An arginine on a helix of the target, L-rhamnose mutarotase, is the most distinctive residue of the site: in the starting complex it offers a salt bridge, a hydrogen bond and a packing surface to a single binder loop. The binder is a nanobody (VHH) of 119 residues. All structures are computed, and all binding outcomes are predictions drawn from them rather than measurements.

Target sequence: MERVCFLLRVRADRLDEYRERHRAVWSEMREALVECGWGNYTLFLRADGLLVGYLECEDFAAAQRCMEARAVNARWQAEMAPFFELPTGDRPGSDPAAPGRGAEEAAGTVFERLEEVFHLA

Starting binder: QLQLVETGGGLVKPGGSLRLSCVVSGFFLFFRKMAWVRQAPGKELEWVSSIRAIRGRTYYEDSVKGRFTISTDNAKNTLYLQMSSLKPEDTAVYYCAREEISSNEFDYWGQGTQVTVSS

Predicted complex (target, then binder):
């Protein structure tokens, strides 16, 4: 069992549309997420566009690979990509992520994953 | 079918510029960490630059900082490397690559495009 918490950023000028699109997530997409082991999958959106994702799964890398194999996921990604803002310029404190060097972030994943520091069952 | 196809290589004089392109099909590059990797004749593969487009994060090897710029055009599902102030030591085959989800390794590669910097 893994508990996963990640961050993304939705464009500030597209928040209402992003909310609207998530009122009725496609039934095929919801089925794929369940079949790929995305449990308790919840997205929280802050008013400035910070998106916090939470899920529970057996193996997050495997859960992601499972979704990548689904045609509905490719269609959903095409619909969602325009909502995410591309920040400009350099970010302070970014370290090189050269191939074959330490992996503080999961390799291949683009999500900023947060460290779990407490859990109460 | 998953494909990465590089174009834009060629012969250029020192101080010149080139833009490399990598057209991606079979996945959306916006949701993956993508890289440019190069190999000079007789040398090992060398990581050049990476991008996490959804996070807006770019990374560069020290010798190319300020001269090379990695970017994407998400509508065309295309990765770019804008190279300027080219030097003879930049001569190499340049590969577009996708990072694997669970490791620091690359799981898919393009065929490569030759860049030759020579007077």
């Amino acid at each position: 069992m893994e508990r996963v918490c990640f961050l993304l950023r939705v464009r500030a000028d597209r928040l209402d549309e992003y909310r609207e699109r998530h009122r009725a997530v496609w039934s095929e997409m919801r089925e794929a997420l369940v079949e790929c082991g995305w449990g308790n999958y919840t997205l929280f959106l802050r008013a400035d566009g910070l998106l916090v994702g939470y899920l529970e799964c057996e193996d997050f890398a495997a859960a992601q690979r499972c979704m990548e194999a689904r045609a509905v996921n490719a269609r959903w990604q095409a619909e969602m990509a325009p909502f995410f803002e591309l920040p400009t310029g350099d970010r302070p404190g970014s370290d090189p992520a050269a191939p074959g060097r330490g992996a503080e972030e999961a390799a291949g994943t683009v999500f900023e994953r947060l460290e779990e520091v407490f859990h109460l069952a | 079918q998953l494909q990465l196809v590089e174009t834009g290589g060629g012969l250029v004089k020192p101080g010149g510029s080139l833009r490399l392109s990598c057209v991606v099909s079979g996945f959306f590059l916006f949701f993956r960490k993508m890289a440019w990797v190069r190999q000079a004749p007789g040398k090992e593969l060398e990581w050049v630059s990476s991008i996490r487009a959804i996070r807006g994060r770019t990374y560069y090897e020290d010798s190319v900082k300020g001269r090379f710029t990695i970017s994407t055009d998400n509508a065309k599902n295309t990765l770019y490397l804008q190279m300027s102030s080219l030097k003879p030591e930049d001569t190499a085959v340049y590969y577009c690559a996708r990072e694997e989800i669970s490791s620091n390794e690359f799981d898919y590669w393009g065929q490569g495009t030759q860049v030759t910097v020579s007077s």

Numbering is sequential along each chain and follows no antibody scheme. The arginine, target Arg65, meets the binder's CDR3. Phenylalanines in CDR1 cover target Gln77, Ala78, Ala81 and Phe84, while CDR2 reaches target Leu8, Glu105, Val110 and Glu112. Each trial mutates the reference, the best binder so far, and is compared with it.

In trial 1, p.Phe30Asn is expected to decrease binding relative to the starting reference. Phe30 in CDR1 rests on target Ala81 and Phe84, a nonpolar patch that a small amide probably covers poorly. The variant cannot be placed reliably and is dropped.

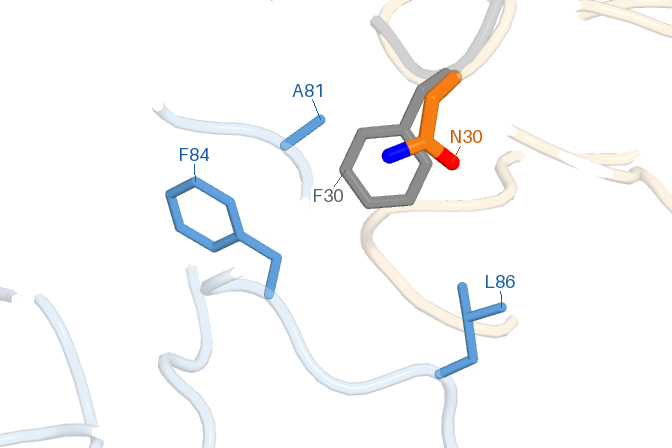
The p.Phe30Asn variant is laid onto the earlier pose near target Ala81 and Phe84, with the old side chain gray, the new one orange and target residues blue. In every panel, a dashed line is a polar contact in that particular model; some don't hold up in repeat predictions, and the text doesn't count them.

Under p.Glu99Phe, in trial 2, interaction with the target is predicted to be favoured. This CDR3 position only grazes target Gly108, whether it holds the acid or the aromatic ring. The pose shifts, but the local contacts do not explain the gain. The variant becomes the reference.

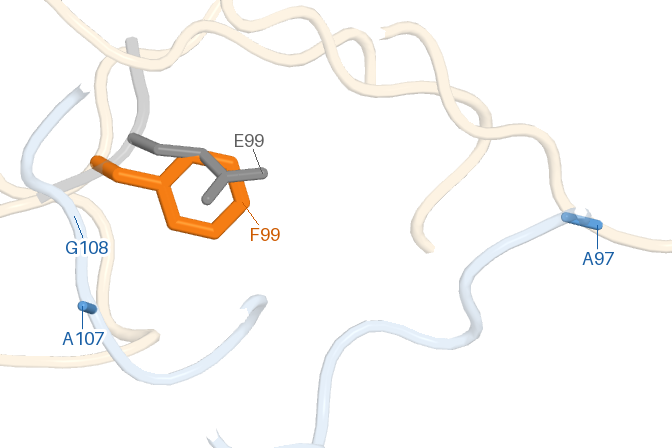
Binder p.Glu99Phe is shown with target Ala97, Ala107 and Gly108.

When p.Arg57Tyr, p.Thr58Asn and p.Asn104Pro are modelled in trial 3, the complex is stabilized. In CDR2, Tyr57 brushes target Glu112 where arginine had no steady partner, and Asn58 gives up a faint contact with target Arg91. In CDR3, position 104 trades packing on target Ala106 for a light touch on Ala107, while framework Trp47 leaves target Ala98 and Pro99. Proline may stiffen the loop, but no mutation can be credited alone. All three carry forward.

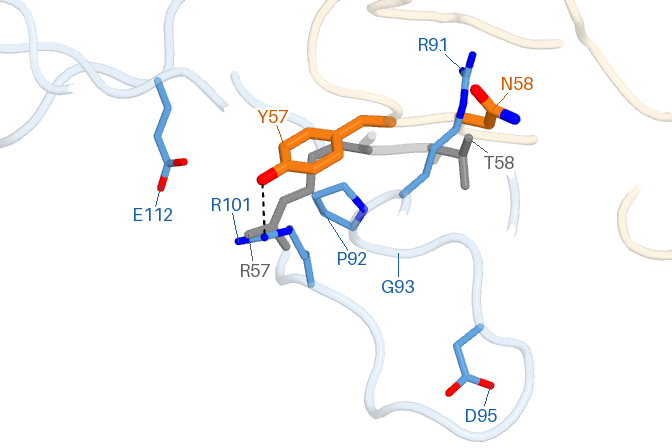
Binder p.Thr58Asn and p.Arg57Tyr are shown with target Arg91, Pro92 and Glu112.

With p.Phe27Lys, p.Phe30Arg and p.Pro104Ala, in trial 4, predicted affinity falls sharply. In the reference, Phe27 has no steady partner and Pro104 only skims target Ala107, whereas Phe30 lies against target Ala81, Phe84 and Glu85. Placing a charge on that largely nonpolar patch is a plausible cause, though the variant yields no dependable pose. The reference stays.

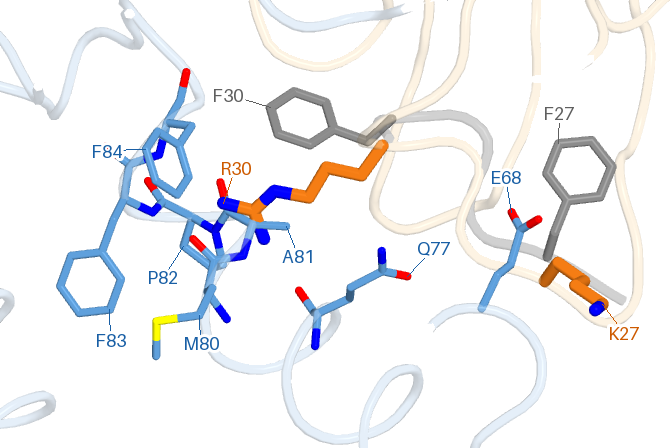
Binder p.Phe30Arg and p.Phe27Lys are laid onto the earlier pose near target Glu68, Gln77, Ala81 and Phe84.

If p.Asn58Thr is made, as in trial 5, the binder is predicted to bind about equally well. Threonine packs against target Pro92 where asparagine has no lasting contact, yet brings no evident benefit. This suggests that the gain in trial 3 owes little to position 58. The reference keeps Asn58.

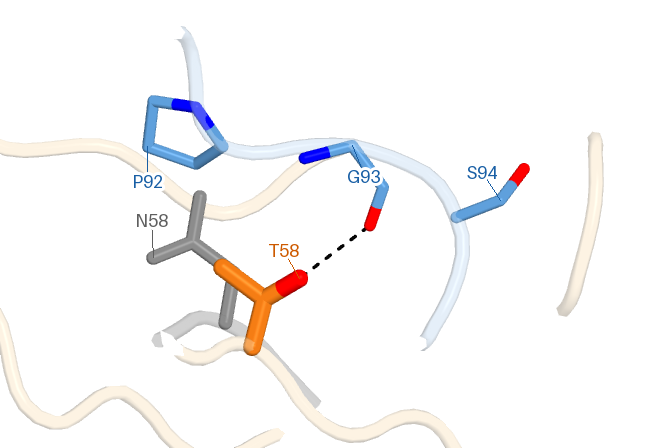
Binder p.Asn58Thr is shown with target Pro92, Gly93 and Ser94.

The trial 6 variant, with p.Phe28Tyr, p.Phe30Met and p.Ile101Pro, is modelled as a far weaker binder. In the reference, Phe28 covers target Ala74, Gln77 and Ala78, next to the Phe30 patch. Ile101 in CDR3 packs against target Ala61, Gln64 and Arg65 and forms a backbone hydrogen bond with target Thr109. Proline restricts the backbone and lacks an amide hydrogen, so it may break this arrangement, but the CDR1 mutations could also contribute. No reliable pose emerges, and the set is discarded.

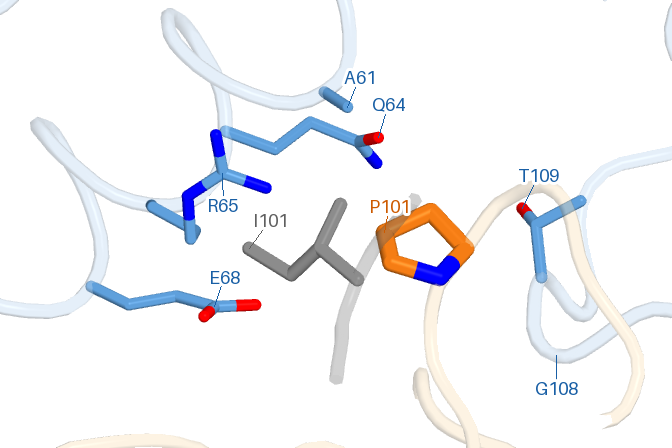
Binder p.Ile101Pro is shown with target Ala61, Gln64, Arg65 and Thr109.

Once p.Ile101Tyr is introduced in trial 7, binding is expected to stay about level. Tyrosine keeps the packing on target Ala61, Gln64 and Arg65, and leans on Thr109 in place of the backbone bond. Binder Tyr60 gains contact with target Pro92 and binder Arg98 pairs with target Glu68, while binder Ser102 loses its hydrogen bond to Arg65. Gains and losses appear to cancel, and Ile101 stays.

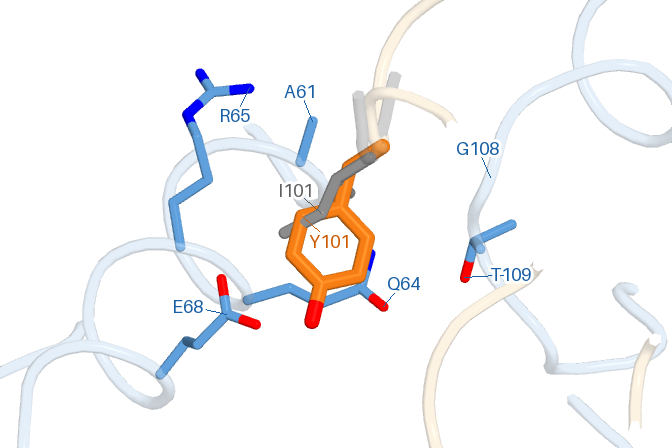
Binder p.Ile101Tyr is shown with target Ala61, Gln64, Arg65 and Thr109.

Under p.Phe30Trp, in trial 8, the computed interaction is strongly disfavoured. Tryptophan still reaches target Ala81 and Phe84 but loses Glu85. Binder Phe31 also comes off Ala81, and binder Asn74 loses a hydrogen bond to Glu85. The larger ring seems to unsettle its neighbours, suggesting that fit matters here as well as aromatic character. Phe30 is retained.

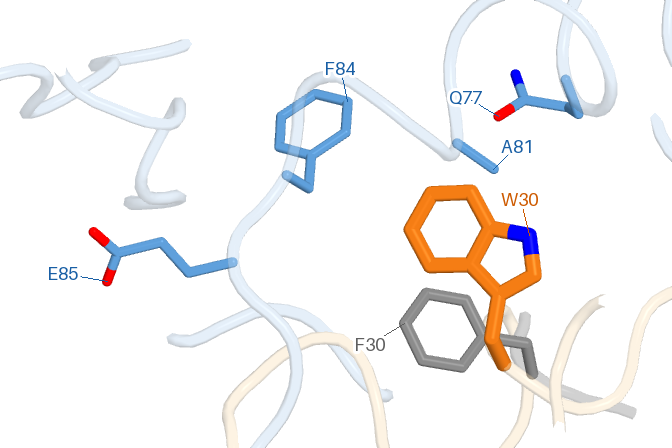
Binder p.Phe30Trp is shown with target Gln77, Ala81, Phe84 and Glu85.

When p.Lys33Asn, p.Arg52His and p.Ile101Tyr are modelled in trial 9, the complex is greatly destabilized. In the reference, Lys33 in CDR1 bonds to the backbone of target Glu105 and rests on Gly108. Arg52 in CDR2 forms a salt bridge with target Glu105, bonds to the backbone of Ala107 and Thr109, and packs against Val110. Since Tyr101 alone is tolerated, the cost probably comes from the shorter side chains at 33 and 52 or from the combination. The variant's pose is uncertain, and it is set aside.

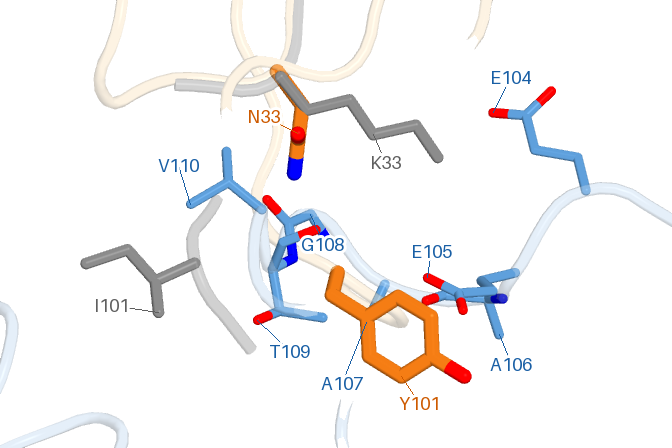
Binder p.Ile101Tyr and p.Lys33Asn are laid onto the earlier pose beside the target loop from Glu104 to Val110.

With p.Lys33Arg, p.Tyr59Val and p.Ser102Gly, in trial 10, computed affinity falls. Arg33 keeps the lysine's contacts and adds a salt bridge to target Glu105, while position 59 has no steady partner in either form. Gly102 exchanges serine's hydrogen bond to target Arg65 for a backbone bond with Ala107, and the backbone of binder Ile101 now bonds to Arg65. These contacts do not readily explain the decline, although glycine may loosen CDR3. The reference is unchanged.

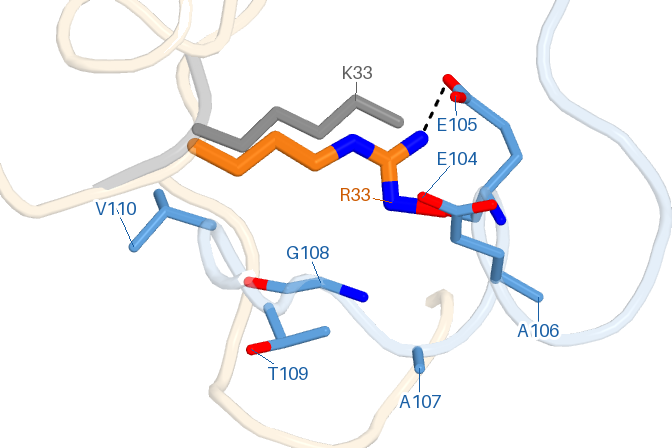
Binder p.Lys33Arg is shown with target Glu105, Ala107 and Gly108.

If p.Arg55Trp, p.Ile101Glu and p.Ser102Gly are made, as in trial 11, the binder is expected to bind far worse. Tryptophan cannot replace the salt bridge from Arg55 in CDR2 to target Glu105, and may fit differently against Val110 and Glu112. Glutamate puts a charge where Ile101 packs on the target helix, and glycine removes the hydroxyl near target Arg65. Without a trustworthy pose these remain possible causes only, and none of the mutations is kept.

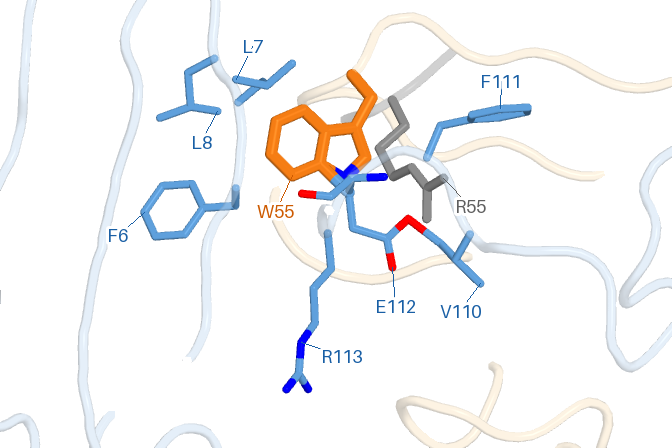
Binder p.Arg55Trp is shown with target Leu8, Val110 and Glu112.

The trial 12 variant, with p.Phe28Ser, p.Lys33Arg and p.Ile54Arg, appears in the model to be a much weaker binder. Ile54 in CDR2 sits against target Leu8, Phe84 and Val110, a hydrophobic cluster likely to be inhospitable to arginine. Serine also removes the ring covering target Ala74, Gln77 and Ala78. The effects cannot be separated, and the variant, which finds no secure placement, is dropped.

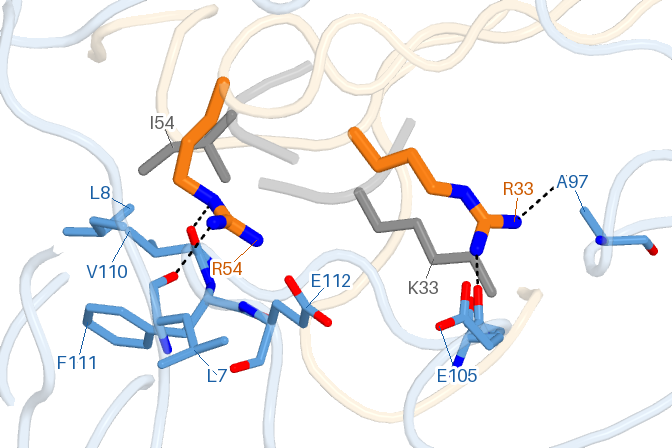
Binder p.Lys33Arg and p.Ile54Arg are shown with target Leu8, Glu105 and Val110.

Once p.Arg52Ile, p.Tyr57Arg and p.Asn58Val are combined in trial 13, binding is expected to increase. Ile52 keeps the packing on target Val110 but gives up arginine's salt bridge and hydrogen bonds. Arg57, the starting residue, lies against target Arg91 despite their like charges, and Val58 makes a faint new contact there. Binder Glu100 loses a backbone bond to target Gly108. Nonpolar packing on Val110 may avoid the cost of stripping water from a charge, but the contacts offer no clear explanation. The variant becomes the reference.

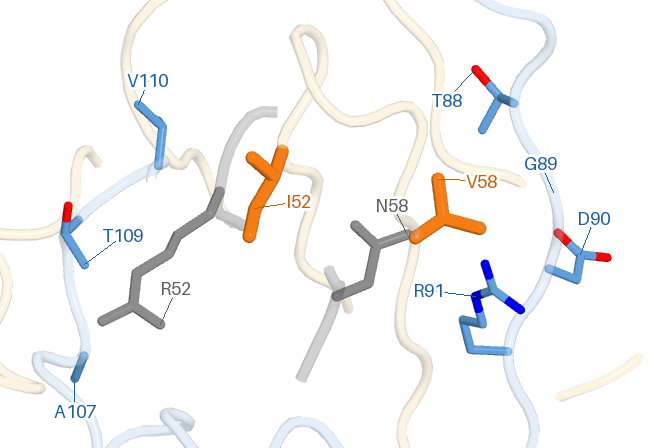
Binder p.Arg52Ile and p.Asn58Val are shown with target Arg91, Ala107, Thr109 and Val110.

Under p.Glu100Ser, in trial 14, the interaction is predicted to be disfavoured. Glu100 in CDR3 forms a salt bridge with target Arg65, whereas the short, neutral serine merely brushes target Ala107 and Gly108. Binder Ser103 also loses its backbone bond with Gly108. The charge pair probably helps to position CDR3, and Glu100 stays.

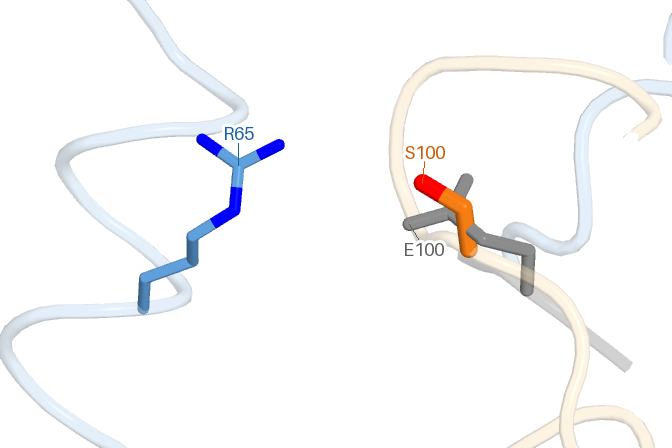
Binder p.Glu100Ser is shown with target Arg65.

When p.Phe28Val, p.Phe31Leu and p.Tyr59Phe are modelled in trial 15, the complex is destabilized. Val28 reaches only target Ala74, where phenylalanine spans Gln77, Ala78 and Ala81. Leu31 keeps target Gln77 but loses Ala81, and Phe59 keeps target Asp95 but loses Pro96. Binder Phe27 gains contact with target Glu68, while binder Phe30 leaves target Glu85. Thinner coverage of the helix by the smaller CDR1 side chains is a likely contributor. The reference stands.

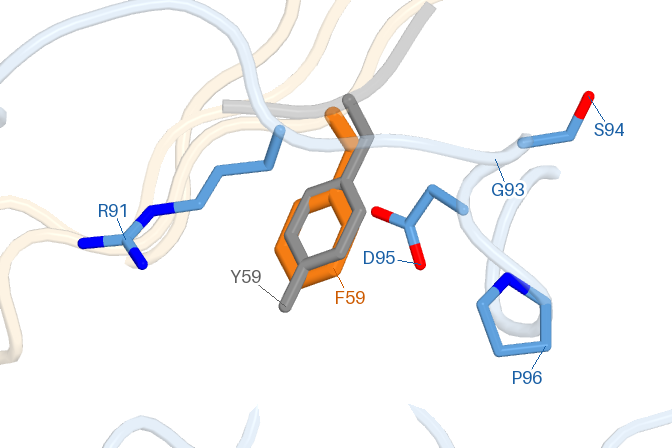
Binder p.Tyr59Phe is shown with target Arg91, Asp95 and Pro96.

With p.Arg32Tyr, in trial 16, predicted affinity drops steeply. Arg32 in CDR1 both packs against target Glu68 and forms a salt bridge with it, and tyrosine preserves only the packing. Binder Ile101 also loses target Ala61. New contacts from binder Phe30, Arg55 and Ser103 to target Leu86, Val110 and Ala107, respectively, do not compensate. This single mutation points to the importance of the charge pair, and Arg32 is retained.

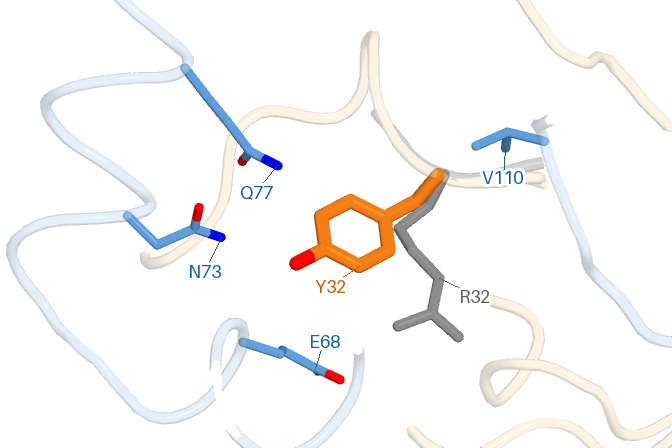
Binder p.Arg32Tyr is shown with target Glu68, Asn73 and Gln77.

If p.Tyr59Phe, p.Ser102Gly and p.Phe106Asn are made, as in trial 17, the binder is predicted to bind much worse. The pose shifts, position 59 leaves target Asp95 and Pro96, and position 102 trades its hydrogen bond to target Arg65 for a backbone bond to Glu105. Binder Lys33 picks up target Gly100 and Glu104, but CDR3 loses its salt bridge to target Arg65 and its packing on Gly108 and Ala61. Binder position 106 has no steady target contact in either form, so any effect there is probably on loop shape. The set is discarded.

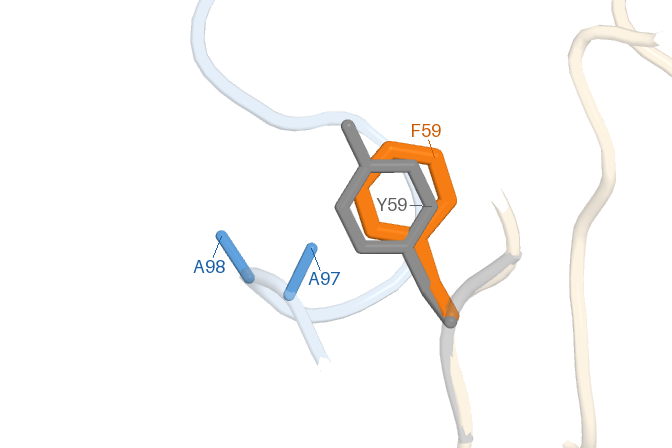
Binder p.Tyr59Phe is shown near target Ala97 and Ala98, with the old binder laid onto the new pose.

The trial 18 variant, with p.Phe30Tyr, p.Arg55Lys and p.Ile101Pro, is modelled as a far weaker binder. Tyrosine brings a hydroxyl to the patch at target Ala81 and Phe84, and proline again threatens the backbone bond with target Thr109. Lysine keeps the charge with which Arg55 now pairs with target Glu112, but changes its geometry. No convincing pose is available to distinguish these effects, and the reference stays.

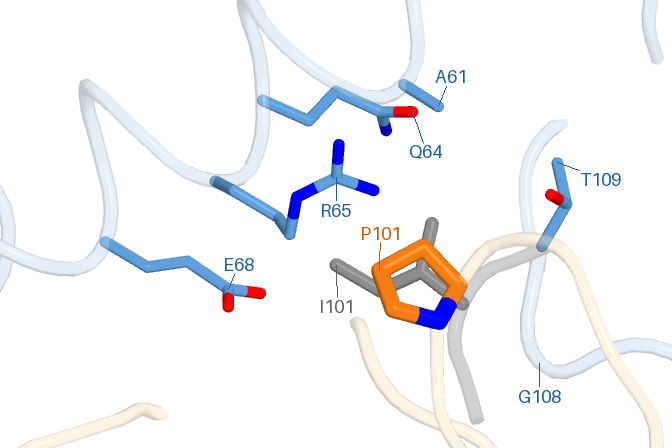
Binder p.Ile101Pro is shown with target Ala61, Gln64, Arg65 and Thr109.

Once p.Lys33Glu is introduced in trial 19, binding is expected to remain about level. Lysine bonds to the backbone of target Ala107 and rests on Gly108. In a shifted pose, glutamate instead pairs with target Arg101 and bonds to the Gly108 backbone. Binder Tyr59 gains target Arg101, binder Ser102 bonds to target Thr109, and binder Ser103 switches from Gly108 to Ala107, but the salt bridge from binder Glu100 to target Arg65 is lost. The target loop seems able to accommodate either charge. Lys33 stays.

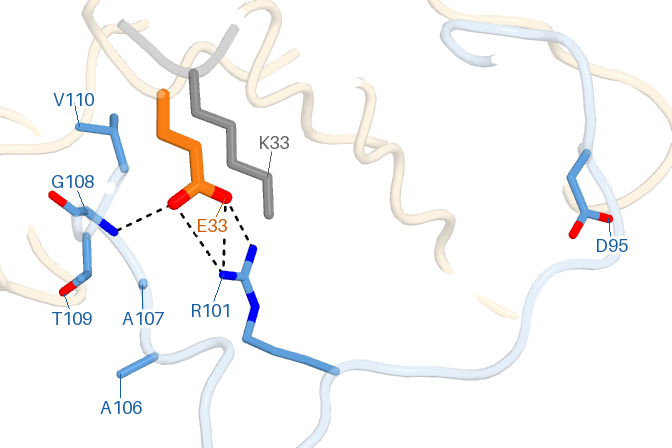
Binder p.Lys33Glu is shown with target Arg101, Ala107 and Gly108.

The best design overall is the trial 13 variant, which differs from the start by p.Arg52Ile, p.Thr58Val, p.Glu99Phe and p.Asn104Pro. Its predicted binding is far better than that of the start, with moderate confidence in the modelled interface.

Final binder: QLQLVETGGGLVKPGGSLRLSCVVSGFFLFFRKMAWVRQAPGKELEWVSSIIAIRGRVYYEDSVKGRFTISTDNAKNTLYLQMSSLKPEDTAVYYCARFEISSPEFDYWGQGTQVTVSS

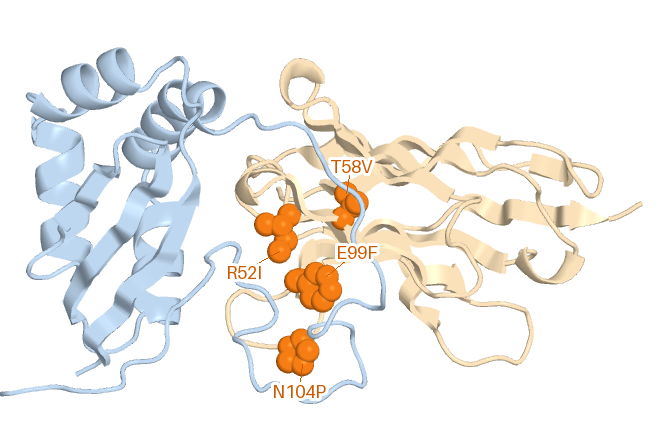
The whole final complex is shown with the target pale blue, the binder pale orange and the side chains that differ from the start as orange spheres.

Against this target, the predictions favour nonpolar packing flanked by matched charges. Single mutations give the firmest support to binder Phe30 on target Ala81 and Phe84, a positive Arg32 opposite target Glu68, and a negative Glu100 opposite target Arg65. They also favour phenylalanine over glutamate at binder position 99, for reasons the contacts leave open. Position 101 accepts isoleucine or tyrosine against the target helix at Ala61, Gln64 and Arg65.

Combined mutations suggest, less firmly, that the binder is best served by aromatic rings at 28 and 31, hydrophobic side chains at 52 and 54 near target Val110, and retention of Arg55, Tyr59 and Ser102. There is more latitude at 33, which takes lysine or glutamate, and at 58. The predictions weigh against a small polar residue or a larger ring at 30, and against removing the charge at 32 or 100. Proline or glutamate at 101, arginine at 54 and glycine at 102 occur only in combinations predicted to bind worse, and are best avoided, though none is tested alone.